# Minibinder substitutions against a Bifidobacterium GH36 C-terminal domain-containing protein

The target is the GH36 C-terminal domain-containing protein from Bifidobacterium.

Target sequence: IAQWIAWYKQERAFLHSGRVVRLDVTDPGVMAHGVVADDASRAIIAHVQYEESPSNRGVWLRVPGLDPKARYRLRWAGPVAEDPEDVLREASRRDWDPLPESGPLGPDATITGAALGTIGVRIPRCHPETIRLIEIVRV

Starting binder sequence: NHLARNAADEMRGLLLTIYQAMEKRGVDMEKILSWAEKVMSLIDRLRKAETEDEMRELLREIQREMRKFMRENSH

Computed backbone of the complex, before any changes:
């Protein structure tokens, strides 16, 4: 709880200061938007699943406005993103792809801004009324 | 068309895999990006395909481009 409040307060300034982006999404039950730093040093993207998805595969998110030649690490954000009980529950869902550990590309993986802007990353399907936060940080 | 959308998603996943593999091999980034943009254009068309013939032709072209790129940057 204290960790959640601290995280929100820390990120609040960034969320209000960066460039707001809305990402194109092909799933009618998903909305994706976020904030990209003016200097392309980081972004926070919210993937909001507000209705049941017609597909098991999730959606691809392309993130505009990052530095094409820079490399980035992606991680699930939020104070409880790494709760072992929640991660195990998500991974055990029978008909859906498992949630990658640490972030959309898994642990230790990096990707260039060019690839993020051109191809994007896949966010696995999630239940309705779920928000997944992704932090993207230049490495 | 559900089939077209699924096929496009599969090709997009493969594209990212090849993209990153070529980065690891040290292939020139501008070359990889130019190629990736070409393939993404085909994938976007595939996603919007309305006939089986259209799907088949786009899949064939995408796979040809991928095999060509991998062959050209394999040593």
């Amino acid at each position: 709880i204290a960790q959640w409040i601290a995280w929100y307060k820390q990120e609040r300034a960034f969320l209000h200061s960066g460039r707001v982006v809305r990402l194109d999404v092909t799933d009618p039950g998903v909305m994706a938007h976020g904030v990209v730093a003016d200097d392309a040093s980081r972004a926070i993207i919210a993937h909001v699943q507000y209705e049941e998805s017609p597909s098991n595969r999730g959606v691809w998110l392309r993130v505009p406005g990052l530095d094409p030649k820079a490399r980035y690490r992606l991680r699930w954000a939020g104070p409880v993103a790494e709760d072992p009980e929640d991660v195990l529950r998500e991974a055990s869902r029978r008909d859906w792809d498992p949630l990658p550990e640490s972030g959309p590309l898994g642990p230790d993986a990096t990707i260039t801004g060019a690839a993020l802007g051109t191809i994007g990353v896949r966010i696995p399907r999630c239940h309705p009324e779920t928000i997944r936060l992704i932090e993207i940080v230049r490495v | 068309n559900h089939l077209a959308r699924n096929a496009a998603d599969e090709m997009r996943g493969l594209l990212l895999t090849i993209y990153q593999a070529m980065e690891k091999r040290g292939v020139d980034m501008e070359k990889i990006l130019s190629w990736a943009e070409k393939v993404m254009s085909l994938i976007d068309r595939l996603r919007k395909a309305e006939t089986e013939d259209e799907m088949r032709e786009l899949l064939r072209e995408i796979q040809r481009e991928m095999r060509k790129f991998m062959r050209e940057n394999s040593h």

All structures and outcomes described here are computed predictions, not experimental measurements.

## Mutant 1

The starting binder, the first baseline, takes three substitutions: asparagine 6 to tyrosine, leucine 16 to tryptophan and methionine 40 to glutamate. On helix 1, Asn6 grazes target Arg57 and Leu16 rests against target Trp60 and Ile119; on helix 2, Met40 lies against target Thr118 and Ile119.

For this binder, the combination is predicted to hinder binding severely, and it is dropped. No reliable binding arrangement emerges. Bulk or charge in a hydrophobic contact may be responsible, but the substitutions cannot be separated.

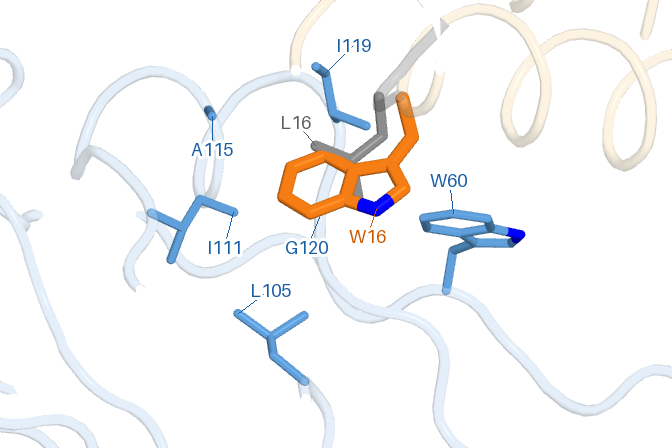
Leucine 16 to tryptophan, with the old side chain gray, the new one orange, and target residues including Trp60 and Ile119 blue. These views use one predicted model apiece and draw its polar contacts as dashes; only those that persist from model to model count as bonds in the text.

## Mutant 2

The substitution is glutamine 20 to leucine, on helix 1. Binder Gln20 hydrogen bonds to the backbone of target Thr110.

Introducing leucine lowers predicted affinity, so the baseline stands. Leu20 only brushes target Thr110 and Ile111. Elsewhere, binder Tyr19 and Met29 gain contacts with target Thr112, while binder Leu33 leaves target Thr118. The likely cost is the hydrogen bond, which leucine's side chain cannot make.

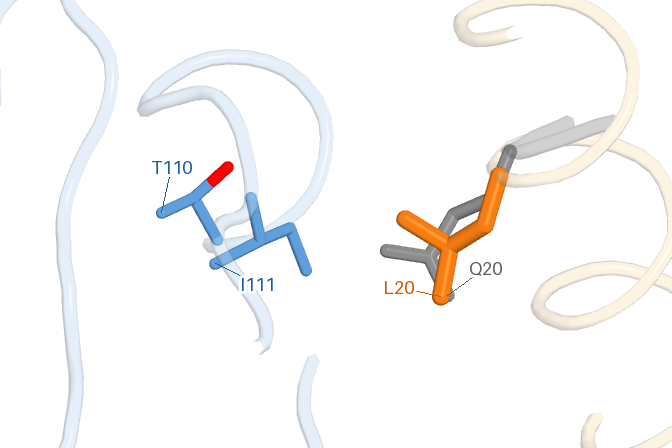
Glutamine 20 to leucine, beside target Thr110 and Ile111.

## Mutant 3

This mutant changes glutamate 23 to tyrosine, on helix 1. Binder Glu23 forms a salt bridge with target Arg71 and a hydrogen bond with target Thr112.

The predicted effect on binding is detrimental, and glutamate stays. Tyr23 lies against both residues but makes neither bond. A new hydrogen bond from binder Tyr19 to target Thr112 apparently cannot make up for the missing charge pair.

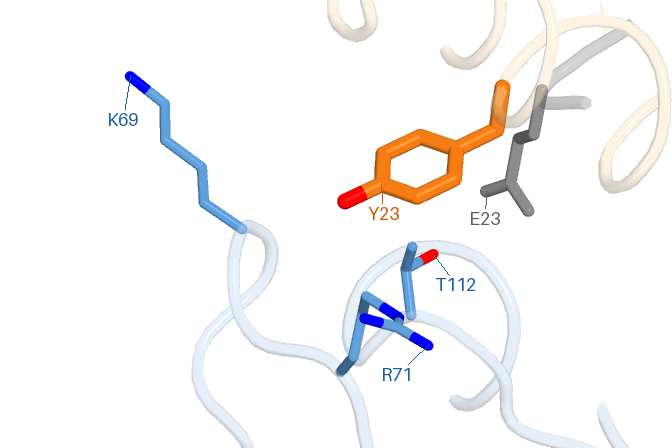
Glutamate 23 to tyrosine, with target Lys69, Arg71 and Thr112.

## Mutant 4

The binder takes leucine 16 to histidine, glutamine 20 to alanine and arginine 47 to tryptophan. Leu16 contacts target Trp60 and Ile119, Gln20 bonds to the target's Thr110 backbone, and Arg47, on helix 2, rests on and hydrogen bonds to target Thr26.

Together they are expected to render the binder far less potent at binding than the baseline, which is retained. The binder has no dependable placement. Removing hydrogen bonds while making a hydrophobic contact polar plausibly adds up.

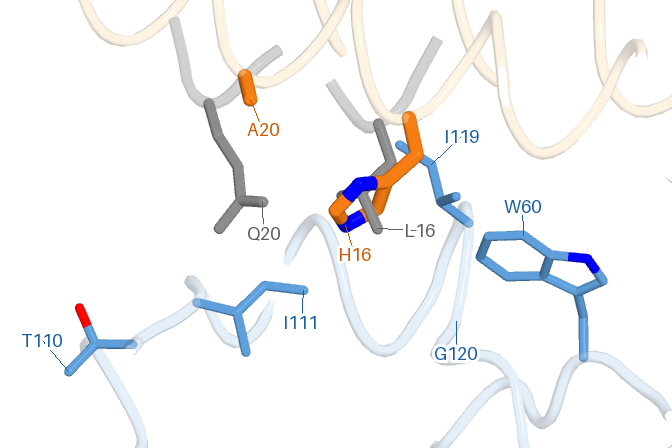
Leucine 16 to histidine and glutamine 20 to alanine, near target Trp60, Thr110 and Ile119.

## Mutant 5

Helix 1 receives aspartate 9 to asparagine and tyrosine 19 to glutamine. Binder Asp9 skims target Arg57 and Trp60, while binder Tyr19 covers target Ala115 and Ile119.

For this binder, the pair greatly hinders modelled binding and is discarded. The complex is too uncertain to assign contacts. Loss of the ring over a hydrophobic patch is a likely cause, although position 9 may contribute.

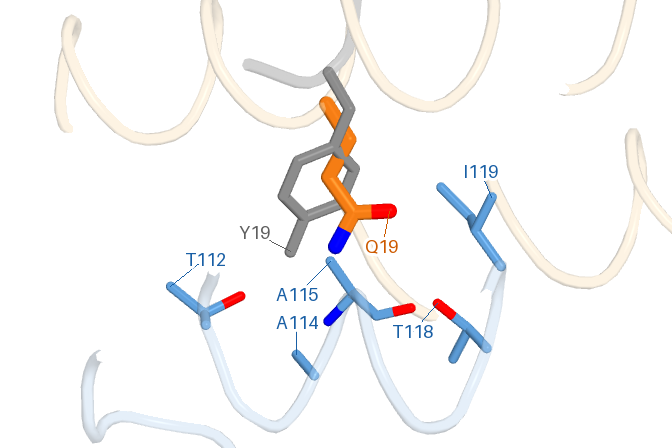
Tyrosine 19 to glutamine, near target Thr112, Ala115 and Ile119.

## Mutant 6

The binder substitutions are aspartate 9 to asparagine, leucine 16 to lysine and glutamate 23 to phenylalanine. Asp9 lightly touches target Arg57 and Trp60, Leu16 sits on target Trp60 and Ile119, and Glu23 bonds with target Arg71 and Thr112.

Introducing all three sharply lowers predicted affinity, leaving the baseline in place. No trustworthy complex results. Lysine brings charge to a hydrophobic site and phenylalanine cannot form a salt bridge, and either could matter.

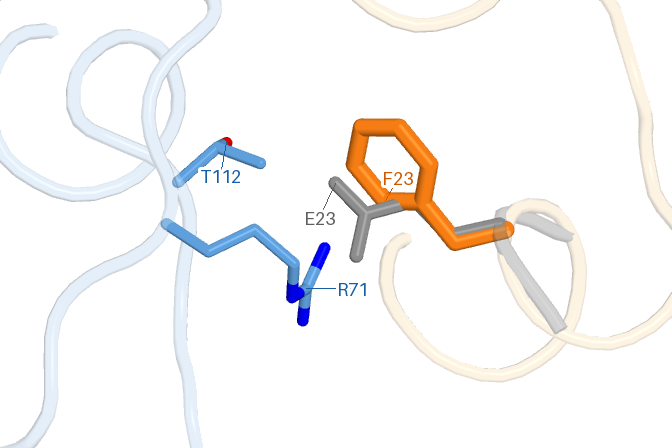
Glutamate 23 to phenylalanine, overlaid on the baseline pose beside target Arg71 and Thr112.

## Mutant 7

The substitution is aspartate 28 to serine, in the binder loop between helices 1 and 2. Asp28 has no persistent contact with the target.

The predicted effect on binding is favorable, and this mutant becomes the baseline. Ser28 has no lasting partner on the target either, although binder Leu16 now reaches target Ile111. The contacts do not clearly explain the gain.

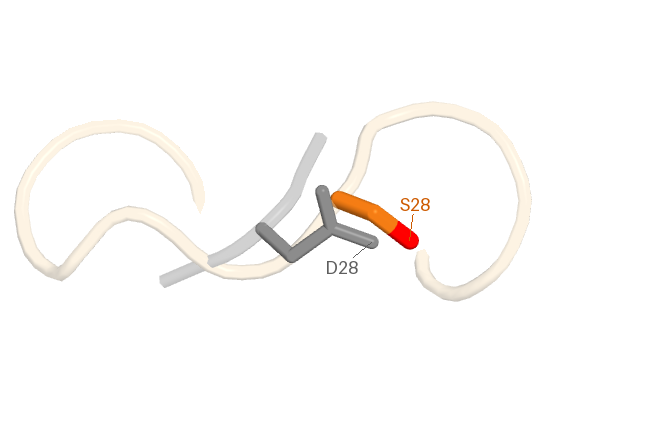
Aspartate 28 to serine, with no target residue near enough to draw.

## Mutant 8

The binder takes arginine 12 to glutamine and methionine 29 to glutamine. Arg12, on helix 1, lies against target Trp60 and Ile119, hydrogen bonds to the latter's backbone and sits near target Arg62. Met29, on helix 2, contacts target Pro68 and Lys69.

The pair is expected to make the binder more potent at binding than the baseline, and both substitutions carry forward. Gln12 keeps the Trp60 contact and backbone bond without placing a positive charge beside Arg62. Gln29 still touches Lys69 and adds a hydrogen bond to the Pro68 backbone. Either change could explain the gain, which comes despite binder Arg47 losing its hydrogen bond to target Thr26.

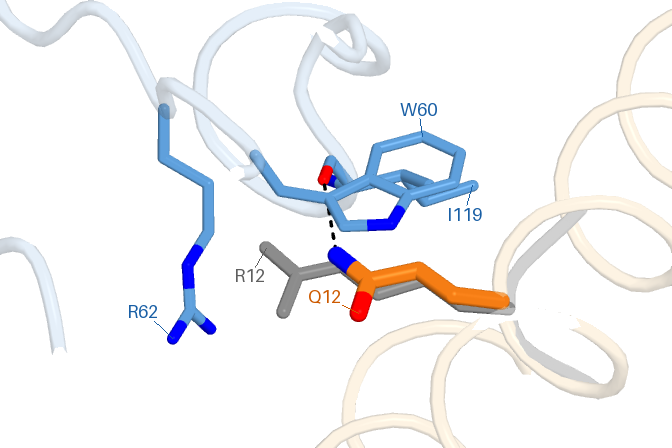
Arginine 12 to glutamine, with target Trp60, Arg62 and Ile119.

## Mutant 9

This mutant changes tyrosine 19 to leucine. Binder Tyr19 rests against target Ala115 and Ile119.

For this binder, leucine hinders predicted binding and is not kept. Leu19 touches the same two residues, so the partners alone do not explain the loss. The broader aromatic ring may cover them more fully.

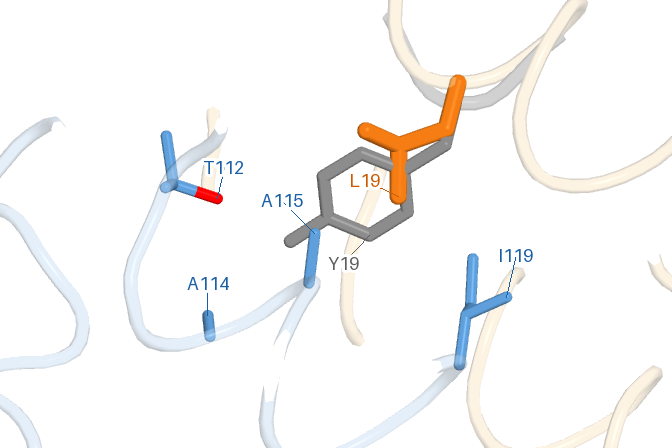
Tyrosine 19 to leucine, with target Ala115 and Ile119.

## Mutant 10

Helix 1 receives histidine 2 to glutamate, arginine 5 to glutamate and tyrosine 19 to leucine. Binder His2 grazes target Pro54, Arg5 skims target Thr26, Asp27, Pro54 and Ser55, and Tyr19 covers target Ala115 and Ile119.

Introducing these lowers computed affinity greatly, and the baseline stands. Glu2 brushes target Ser55, Glu5 brushes target Arg57, and Leu19 keeps tyrosine's partners. Binder Asp9 gains a salt bridge to target Arg57, and binder Glu23 settles against target Thr112. The loss exceeds that of Leu19 alone, suggesting that one or both new glutamates add a cost the contacts do not explain.

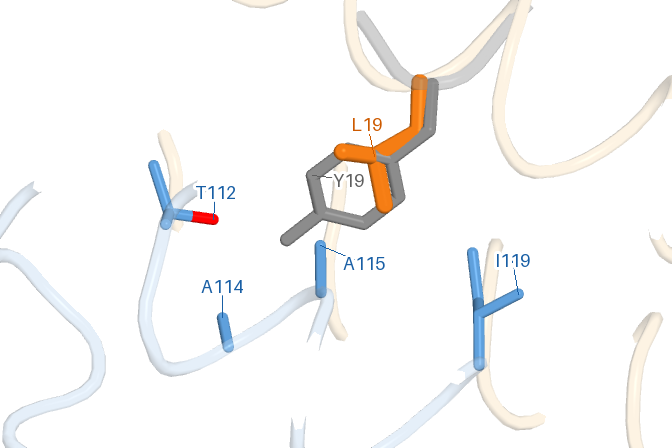
Tyrosine 19 to leucine, among target Thr112, Ala114, Ala115 and Ile119.

## Mutant 11

The binder substitutions are aspartate 9 to serine, aspartate 44 to glutamate and glutamine 63 to lysine. In the baseline, Asp9 hydrogen bonds to target Trp60, and Asp44, on helix 2, forms a salt bridge with target Arg62. Gln63, on helix 3, makes no sustained target contact.

The modelled effect on binding is favorable, and all three join the baseline. Ser9 keeps the hydrogen bond and also nestles against target Arg57, Glu44 preserves the salt bridge, and Lys63 has no regular partner. A closer fit at position 9 or longer reach at 44 might help, but no substitution is isolated.

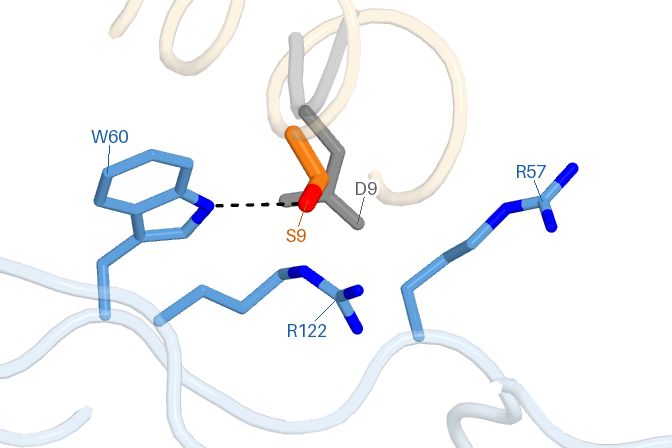
Aspartate 9 to serine, with target Arg57, Trp60 and Arg122.

## Mutant 12

The binder takes asparagine 6 to glutamine and glutamine 12 to methionine. Asn6 now hydrogen bonds to target Asn56 and leans on target Arg57. Gln12 contacts target Trp60 and bonds to the target's Ile119 backbone.

The pair is expected to leave the binder far less potent at binding than the baseline, and is dropped. Gln6 still touches Arg57 and Met12 lies against Trp60 and Ile119, but both hydrogen bonds disappear, as does binder Glu44's salt bridge to target Arg62. These losses probably outweigh binder Gln29's new contact with target Ala114.

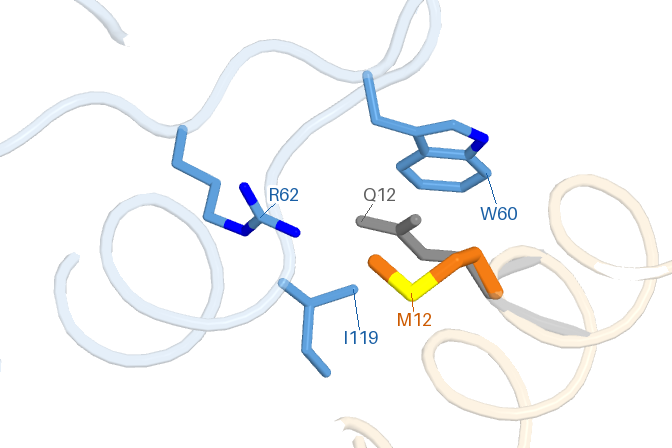
Glutamine 12 to methionine, with target Trp60, Arg62 and Ile119.

## Mutant 13

The substitution is glutamate 23 to lysine. Binder Glu23 pairs with target Arg71 and hydrogen bonds to target Thr112.

For this binder, lysine is predicted to hinder binding severely, so glutamate remains. No credible bound position emerges. Reversing the charge probably turns attraction to Arg71 into repulsion.

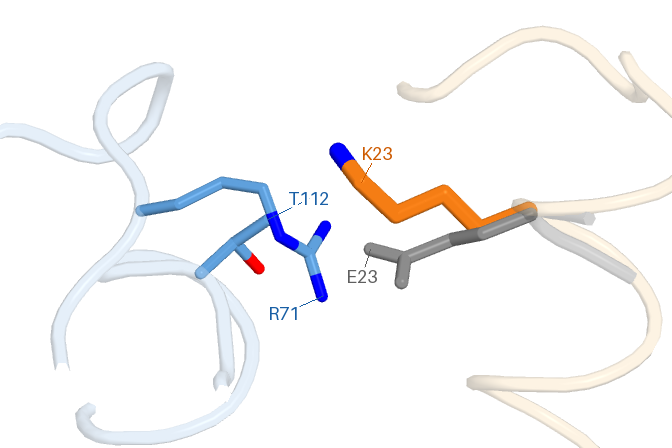
Glutamate 23 to lysine, overlaid on the baseline pose beside target Arg71 and Thr112.

## Mutant 14

This mutant combines glutamate 23 to tryptophan with alanine 36 to histidine. Binder Glu23 bonds with target Arg71 and Thr112, while Ala36, on helix 2, only just reaches target Thr118 and Ile119.

Introducing both steeply lowers predicted affinity, and neither is kept. The binder cannot be placed reliably. Tryptophan cannot supply the salt bridge, and histidine may crowd a space that suits alanine.

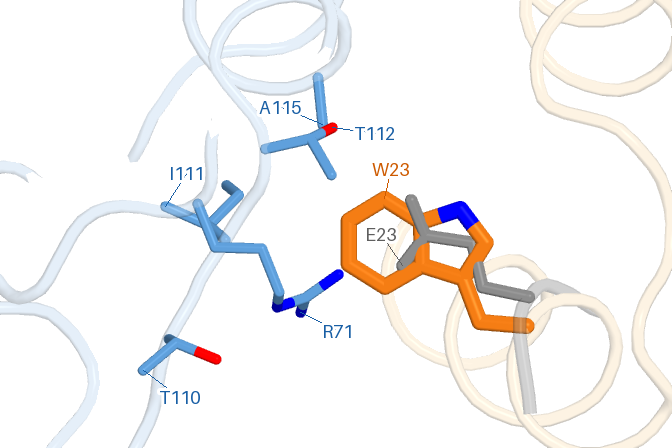
Glutamate 23 to tryptophan, overlaid on the baseline pose near target Arg71, Thr112 and Ala115.

## Mutant 15

Helix 1 receives glycine 13 to methionine and leucine 16 to valine. Binder Gly13 grazes target Trp60, and Leu16 rests on target Ile119.

The computed effect on binding is strongly detrimental, and the baseline is unchanged. Met13 contacts target Trp60 and Arg122, Val16 contacts target Trp60 and Ile119, and binder Glu44 loses its salt bridge to target Arg62. The altered side-chain shapes may shift how the helices sit.

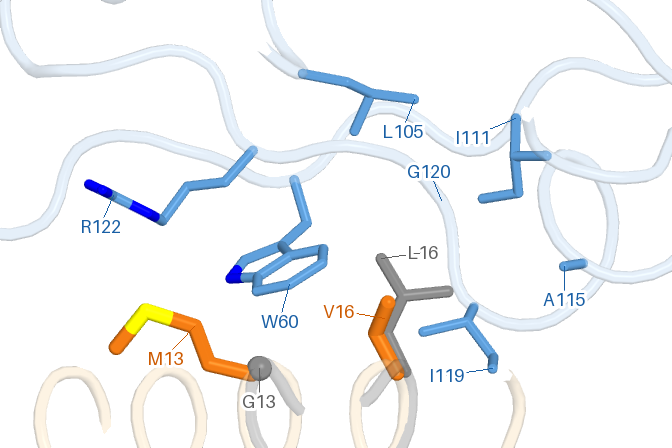
Leucine 16 to valine and glycine 13 to methionine, near target Trp60, Ile119 and Arg122.

## Mutant 16

The binder takes glutamine 20 to valine and arginine 47 to glutamine. Gln20 hydrogen bonds to the target's Thr110 backbone, and Arg47 lies against target Thr26.

The pair is expected to make the binder less potent at binding than the baseline, and is set aside. Val20 has no stable target contact and Gln47 merely brushes Thr26, although binder Tyr19 gains a hydrogen bond to target Thr112. As in mutant 2, the missing backbone bond is a plausible cost, and position 47 may add to it.

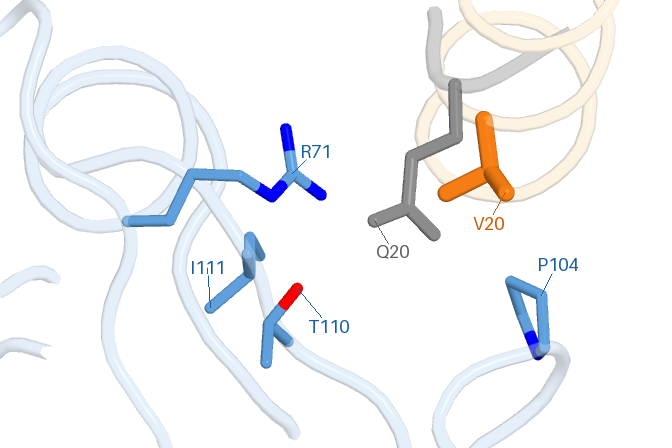
Glutamine 20 to valine, near target Thr110 and Ile111.

## Mutant 17

The substitution is leucine 16 to valine, on its own. Binder Leu16 sits against target Ile119.

For this binder, valine hinders predicted binding, so leucine stays. Val16 touches target Trp60 as well as Ile119, but its shorter, beta-branched side chain may suit the site and the helix less well. The loss is smaller than in mutant 15, suggesting that Met13 adds harm there.

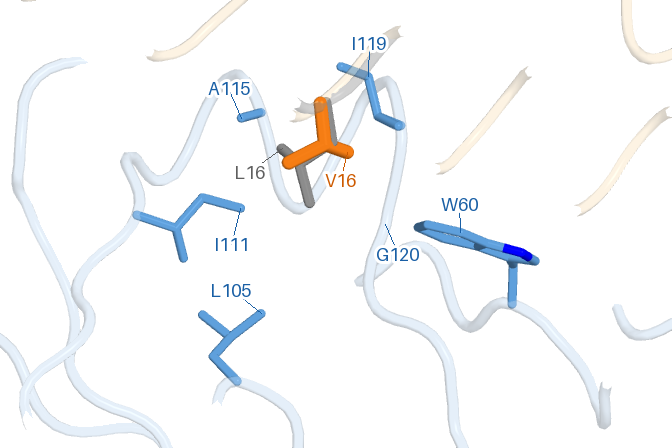
Leucine 16 to valine, near target Trp60, Ile111 and Ile119.

## Overall best design

Mutant 11 is the best design, with predicted binding far better than the start. It carries aspartate 9 to serine, arginine 12 to glutamine, aspartate 28 to serine, methionine 29 to glutamine, aspartate 44 to glutamate and glutamine 63 to lysine, and its interface is modelled with confidence.

Final binder sequence: NHLARNAASEMQGLLLTIYQAMEKRGVSQEKILSWAEKVMSLIERLRKAETEDEMRELLREIKREMRKFMRENSH

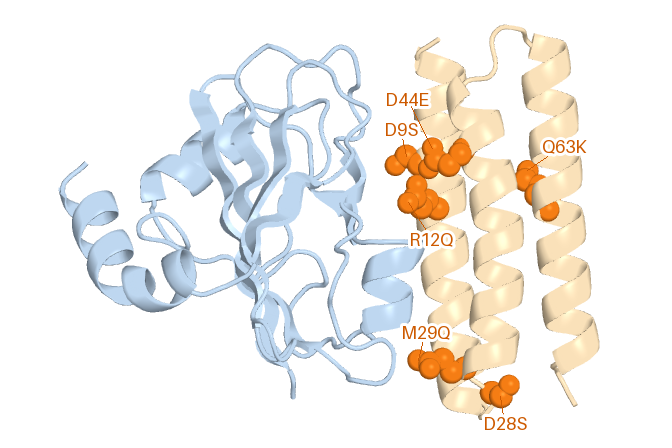
The final complex, with the target pale blue, the binder pale orange and side chains that differ from the start as orange spheres.

## What the target wants from a binder

The predictions favor hydrophobic cover for target Ala114, Ala115, Thr118 and Ile119, supplied by binder Leu15, Leu16, Tyr19, Leu33 and Met40. Single substitutions support leucine over valine at 16 and tyrosine over leucine at 19.

Around that patch, they favor acidic side chains facing the target's arginines: binder Glu10, Glu23 and Glu44 pair with target Arg57, Arg71 and Arg62, respectively. Neutral polar side chains supply hydrogen bonds, from binder Gln12, Gln20 and Gln29 to the target backbone and from binder Asn6 and Ser9 to target Asn56 and Trp60. Among these, the evidence is most direct for Glu23 and Gln20. Serine is also favored over aspartate at binder loop position 28.

The predictions argue against removing or reversing the binder's charge at 23 and against trading hydrogen bonds for hydrophobic side chains. With less certainty, since these changes come in combinations, they also disfavor positive charge at 12, polar or charged residues in the hydrophobic patch, and added bulk at 13, 16 or 36.